The target was a bacterial nitroreductase family deazaflavin-dependent oxidoreductase.

Target sequence: MQERTVPQEPPYLYLTTTGRRSGRPHQIEIWFTTHEGRCFVISERAESADWVRNLRREPRVTISVGSRDAAPIAARARVLAAGRERALWDAVRARSVEKYGWGDGLVVEIEPSAER

Starting binder, a nanobody numbered sequentially along its chain: QVQLVESGGGLVQAGGSLRLSCAASGRTDSIKFVGWFRQAQGKEREFVATISMYSGSAYYTNSVKGRFTISRDDATNTVYLQMNSLKPEDTAIYYCAAMVGHGPYGLRHPDDWGYWGQGTQVTVSS

Modelled complex:
């Protein structure tokens, strides 16, 4: 524990994507940040990460915040366009550097879905 | 399953330069980040610099930005810390570390790093 008297945003998001070959769910534990009510994750392997390839095929995902046992939330994922969304791209990467000391990679936005 | 061997420490006058080396062996393909930490007498181990083994991107603590450069040589599995414009405040034991998985606190926090070198002393005299 780094600071016992200062509450911190939890370190992990549990992101479930649909396997693009298998069709089966694949859950990963990943660093995340929040910005304006949305979750953001950064892929250090950019487009070559399997979870990125999965969500590009099927953008409907499930997230659990803070623990694998947290209530799952349906969400939609999208890869940010660094050129067209420079301000958001830069802000998310800077927030990740602040939280984890790292922010280099492809930015993915995860927006919880409205109830359907 | 990862081993790290440091070299290059020593005594140097303020304003001088020193290059530290960290040679990695074992399962080097599993290493995501290599970092340098330092521990001055009576202080906790603190973050100095990291490099991503995938992208080569580097991150530095503020007090060394512009003076220290972390780099890598993939052919030899060696990471370097070039330390220029050294100050007496840089005096510390310098440790190389490797991260193979993401810990909960991030790259600046020693507890997240699973593999460590033995440390090498850097002493900067005024």
């Amino acid at each position: 524990m780094q600071e016992r008297t200062v509450p911190q945003e939890p370190p992990y998001l549990y992101l479930t994507t649909t396997g693009r070959r298998s069709g089966r769910p694949h859950q990963i534990e990943i660093w995340f940040t929040t910005h304006e009510g949305r979750c953001f994750v950064i892929s250090e392997r950019a487009e070559s990460a399997d979870w990125v390839r999965n969500l590009r095929r099927e953008p409907r995902v499930t997230i659990s915040v803070g623990s694998r046992d947290a209530a799952p939330i349906a969400a939609r994922a999208r890869v940010l366009a660094a050129g067209r969304e420079r301000a958001l791209w830069d802000a998310v990467r800077a927030r990740s550097v602040e939280k984890y000391g790292w922010g280099d990679g492809l930015v993915v936005e995860i927006e919880p879905s409205a109830e359907r | 399953q990862v081993q790290l061997v440091e070299s290059g420490g020593g005594l140097v006058q303020a304003g001088g330069s020193l290059r530290l080396s960290c040679a990695a062996s074992g399962r080097t393909d599993s290493i995501k980040f290599v970092g340098w930490f330092r521990q001055a007498q009576g202080k906790e181990r603190e973050f100095v610099a990291t490099i991503s083994m995938y992208s080569g991107s580097a991150y530095y603590t503020n007090s060394v930005k512009g003076r220290f450069t972390i780099s890598r040589d993939d052919a030899t599995n060696t990471v370097y810390l070039q330390m220029n414009s050294l100050k007496p405040e840089d005096t510390a034991i310098y440790y190389c570390a490797a991260m193979v998985g993401h810990g909960p606190y991030g790259l600046r926090h020693p507890d997240d790093w699973g593999y460590w070198g033995q440390g090498t002393q850097v002493t900067v005299s005024s």

All structures and binding effects described here were predicted by computation, and none was measured in a laboratory.

## Mutant 1: CDR3 residues 102 to 109

The first mutant was H102→F/G103→I/R108→K/H109→N. Binder H102 lay against target W31 and hydrogen-bonded to E44 and, through its backbone, Y12. Binder G103 made backbone hydrogen bonds to target Y12 and W31. R108 bonded to the target backbone at V97 and E98 and rested on G101, while H109 had no lasting contact.

These mutations left the predicted hold on the target far looser than that of the starting design, which remained the reference. No reliable pose emerged. A branched isoleucine may not fit where glycine brought the backbone so close, but no single mutation could be blamed.

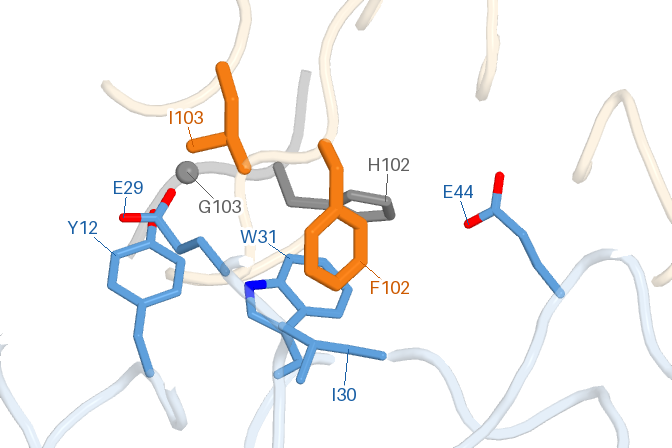
H102→F and G103→I laid onto the reference pose near target Y12, W31 and E44, with old side chains gray, new ones orange and target residues blue. Here and below, any dashes link polar atoms that lie close in one sampled model; the text counts only contacts that most of the models share.

## Mutant 2: CDR2 and the middle of CDR3

Next came Y59→K/P104→Y/Y105→R/G106→R. Binder Y59 packed against target V97 and W102 and bonded to the target backbone at G103 and D104. P104 sat on target P11 and Y12. Y105 only brushed target M1, K99 and Y100, and G106 brushed W31 and Y100.

Engineered into the reference, the set greatly loosened predicted binding and was dropped. The binder could not be placed with confidence. Replacing both a proline and a glycine may have disturbed the shape of CDR3.

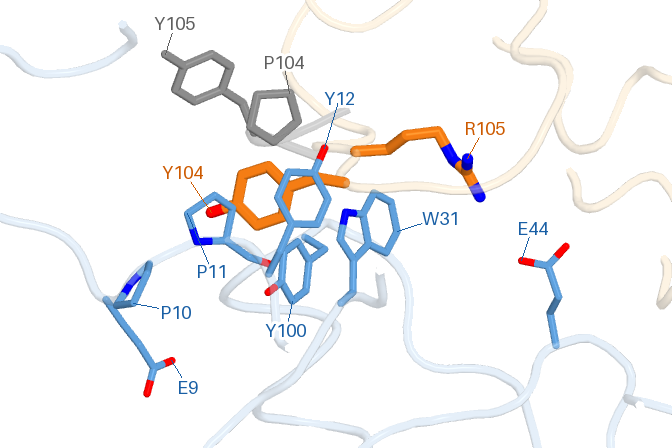
P104→Y and Y105→R laid onto the reference pose near target P11, Y12, W31 and Y100.

## Mutant 3: position 108

R108→Q replaced the CDR3 arginine that touched target G101 and bonded to the backbone of V97 and E98, near the end of a helix.

When it was introduced, the modelled complex was weaker, so arginine stayed. Glutamine merely grazed target Y100 and G101. Exposed carbonyls at a helix end suit a long, positive hydrogen-bond donor, and glutamine probably lacked the reach and charge.

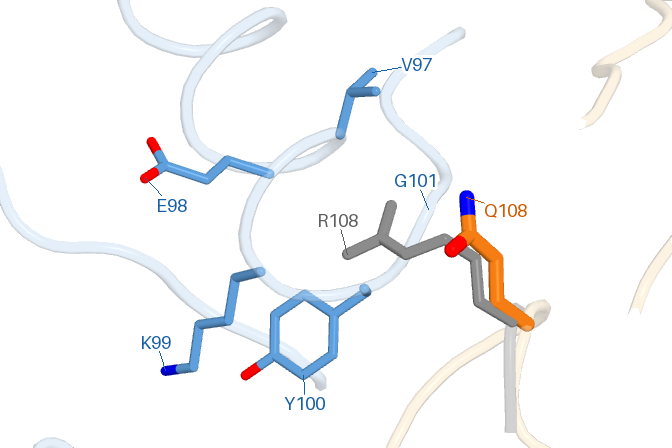
R108→Q beside target V97, E98, Y100 and G101.

## Mutant 4: positions 54, 99, 102 and 113

In Y54→F/M99→A/H102→F/W113→Y, the CDR2 residue Y54 had packed against target E44 and R45, and H102 had engaged target Y12, W31 and E44. Binder M99 and W113 had no consistent target contact.

The combination left the predicted hold far looser and was discarded. Again there was no dependable pose. H102→F was shared with mutant 1, which made it a suspect, though changing M99 and W113 could also have removed support for the loop.

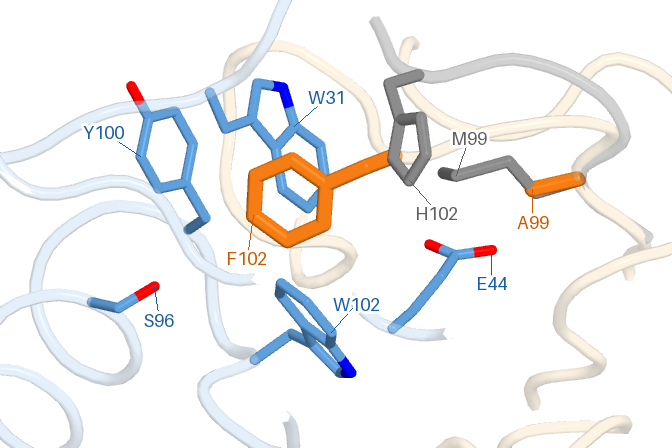
H102→F and M99→A laid onto the reference pose near target W31, E44, Y100 and W102.

## Mutant 5: position 105

Y105→R was now made alone, at the CDR3 tyrosine that lightly touched target M1, K99 and Y100.

Engineered into the reference, it tightened predicted binding, and this mutant became the reference. Arginine only skimmed target K99 and Y100, and binder G103 lost its bond to Y12, so the contacts did not explain the gain. A mutation from a poorly performing set, here mutant 2, could still help alone.

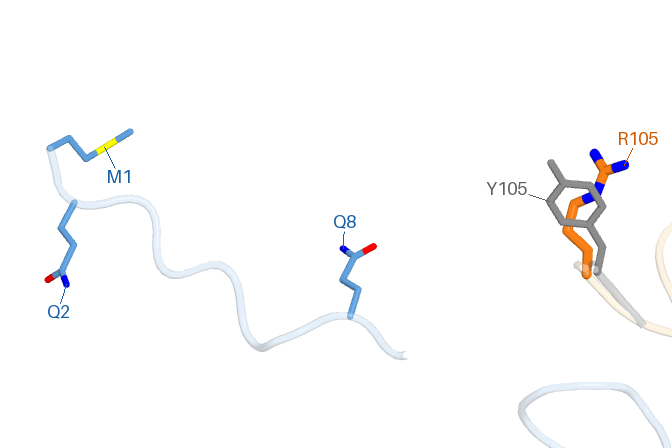
Y105→R with target M1, Q2 and Q8.

## Mutant 6: positions 55 and 59

S55→R/Y59→L altered CDR2. Binder S55 hydrogen-bonded to target D104, while Y59 lay on target V97 and W102 and bonded to the backbone of target G103.

With both introduced, the computed complex was tighter, and the pair was carried forward. R55 formed a salt bridge with D104, packed against E44 and D104, and bonded to their backbones. L59 rested on target G101, and binder F33 gained contact with W31. Arginine plausibly suited this acidic patch, although neither mutation was tested alone.

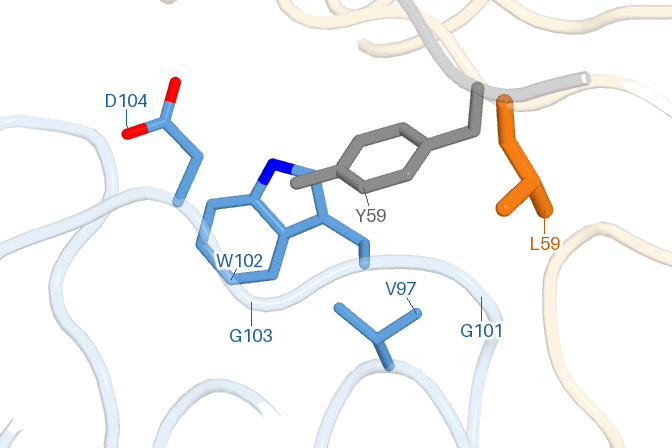
Y59→L among target V97, G101, W102 and D104.

## Mutant 7: positions 32 and 54

K32→R/Y54→F changed the CDR1 lysine that formed a salt bridge with target E44 and the tyrosine lying on E44 and R45.

The pair left the predicted hold about as it was, and the reference stood. R32 kept the bridge and added packing on E44, F54 kept the ring contacts, and binder H102 regained a hydrogen bond to E44. Both substitutions conserved what probably mattered, a charge and a ring.

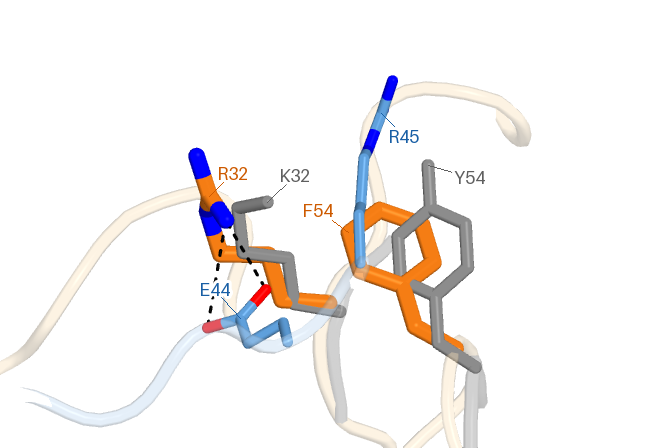
Y54→F and K32→R beside target E44 and R45.

## Mutant 8: positions 33 and 55

F33→I/R55→N replaced the CDR1 ring that lay against target W31 and W102, and the arginine spanning target E44 and D104.

Engineered into the reference, these mutations greatly loosened predicted binding and were not kept. The pose shifted, I33 scarcely reached W102, and N55 kept only a hydrogen bond to D104. Lost aromatic packing and lost charge pairing could each have contributed.

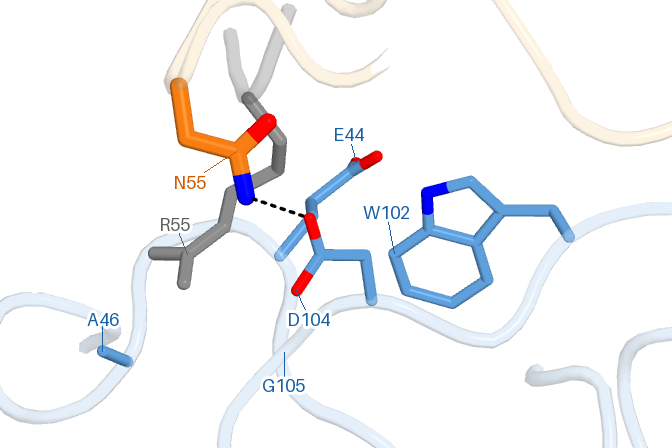
R55→N near target E44, W102 and D104.

## Mutant 9: position 54

Y54→F alone removed the hydroxyl from the ring packed against target E44 and R45.

When it was introduced, the modelled complex was essentially no different, and the reference kept tyrosine. Phenylalanine made the same contacts, suggesting that the hydroxyl contributed little.

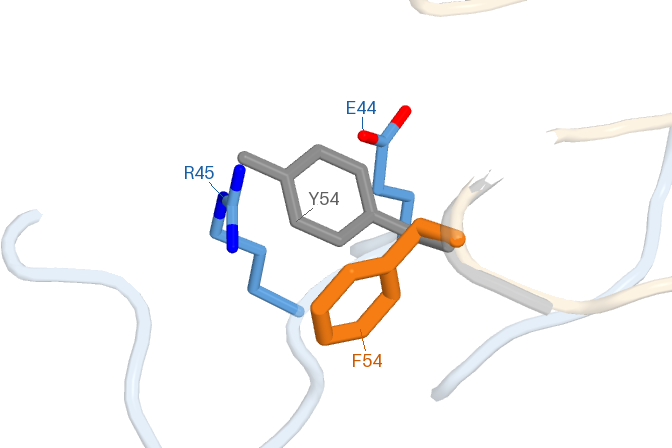
Y54→F against target E44 and R45.

## Mutant 10: position 32

K32→R alone exchanged the basic side chain paired with target E44.

It left the predicted hold much as it was and was not adopted. The salt bridge persisted, so either positive residue appeared to serve.

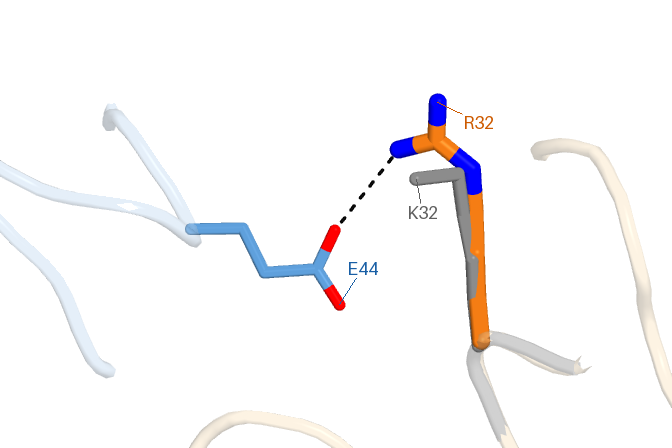
K32→R beside target E44.

## Mutant 11: positions 55 and 59 revisited

R55→H/L59→R removed the arginine bridging to target D104 and placed one where leucine had touched target G101.

Engineered into the reference, the pair loosened predicted binding and was set aside. H55 retained the packing and backbone bonds at E44 and D104, but no salt bridge. R59 bridged to D104 instead and packed on V97. Apparently a bridge from this position could not make up for what was lost.

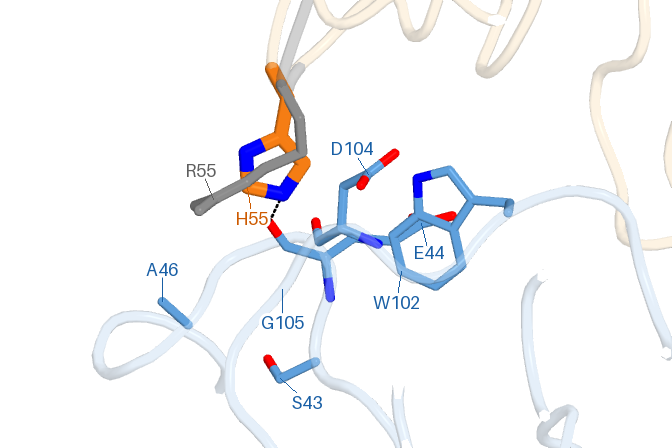
R55→H near target E44, W102 and D104.

## Mutant 12: positions 54 and 59

Y54→E/L59→F changed the ring on target E44 and R45 and the leucine on target G101.

With these introduced, the computed complex was weaker, and the reference was retained. E54 still touched E44 and R45, and F59 reached target V97 and W102. Binder H102 and R108 gained contacts with E44 and G101 respectively, but K32 lost its salt bridge. An extra negative charge beside target E44 may have upset that pairing, though F59 could not be cleared.

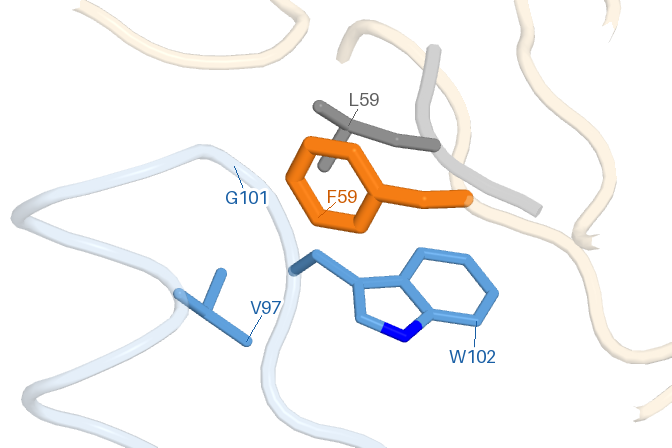
L59→F near target V97, G101 and W102.

## Mutant 13: all three CDRs

The mutations were K32→R/Y54→F/H102→L/G114→D. Binder K32 paired with target E44, and Y54 lay on E44 and R45. H102 packed on target W31 with a backbone bond to Y12, while G114 made no persistent contact.

The set left the predicted hold tighter, and this mutant became the reference. R32, F54 and L102 preserved their predecessors' contacts, D114 stayed clear of the target, and binder M99 now packed on W31. Since the first two mutations had made little difference in mutant 7, the gain probably involved H102→L, G114→D or both. Leucine may have offered W31 a better nonpolar partner.

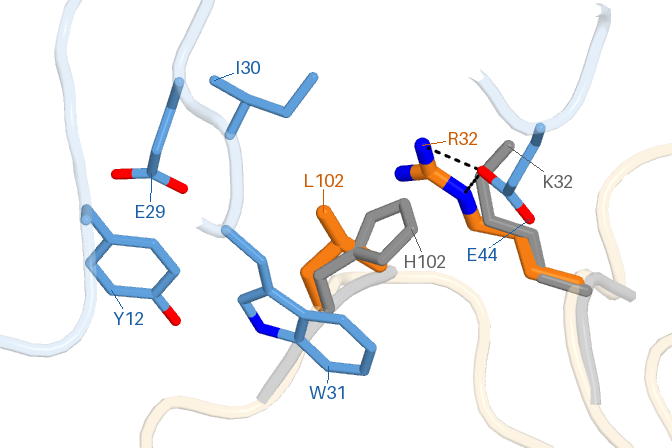
H102→L and K32→R near target Y12, W31 and E44.

## Mutant 14: position 52

S52→R enlarged a CDR2 serine that only just touched target W102.

Engineered into the reference, it greatly loosened predicted binding, so serine stayed. R52 formed a salt bridge with D104, bonded to the backbones of E44 and D104, and packed on E44 and W102. Meanwhile, binder R55 lost its packing on E44 and D104 and its bond to the D104 backbone. The two arginines probably competed for one site.

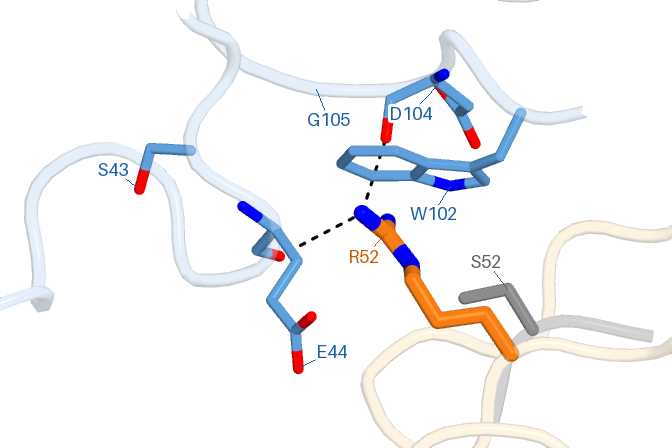
S52→R among target E44, W102 and D104.

## Mutant 15: positions 52 and 57

S52→R/S57→G changed both the serine near target W102 and the one that packed against and hydrogen-bonded to target D104.

When the pair was introduced, the modelled complex was far weaker, and the reference stood. R52 again bridged to D104, which G57 hardly touched. Binder L107 gained packing on W102, but F33 lost W31, and R55 lost its E44 packing and D104 backbone bond. Trimming position 57 did not seem to relieve the crowding.

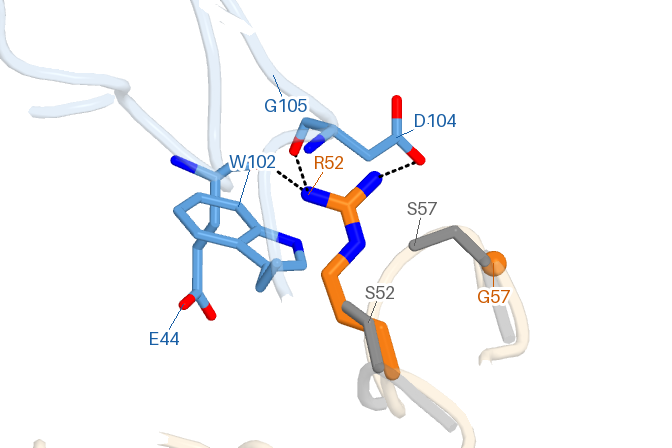
S52→R and S57→G near target E44, W102 and D104.

## What the target wanted

The best design was mutant 13, carrying K32→R/Y54→F/S55→R/Y59→L/H102→L/Y105→R/G114→D. It had a confidently modelled interface and was predicted to bind far better than the start.

Final sequence: QVQLVESGGGLVQAGGSLRLSCAASGRTDSIRFVGWFRQAQGKEREFVATISMFRGSALYTNSVKGRFTISRDDATNTVYLQMNSLKPEDTAIYYCAAMVGLGPRGLRHPDDWDYWGQGTQVTVSS

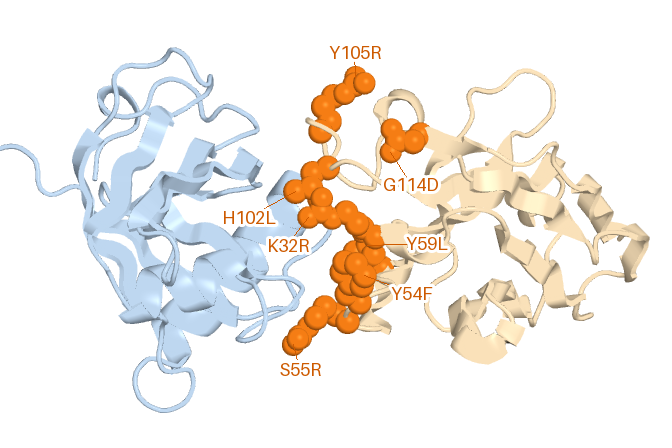
The final complex, with the target pale blue, the binder pale orange and side chains that differ from the start as orange spheres.

The predictions favored well-placed positive charges on the binder: lysine or arginine at 32 for target E44, arginine at 55 for D104, and arginine at 108 for the backbone of V97 and E98. Arginine at 105 also helped, for unclear reasons.

Nonpolar residues supplied much of the rest. Binder F33, M99, L102 and L107 gathered around target W31, with F33 also on W102. Either tyrosine or phenylalanine at 54 covered target E44 and R45, and L59 sat on G101. Binder G103 and P104 fitted against target W31, P11 and Y12, while S57 bonded to D104.

The clearest things to avoid were glutamine at 108 and a second arginine at 52, beside R55. Phenylalanine at 102, glutamate at 54, and replacements of binder F33, R55, G103 or P104 were disfavored only in combinations, so those warnings were less certain. New contacts were no guarantee of better predicted binding when they displaced existing ones.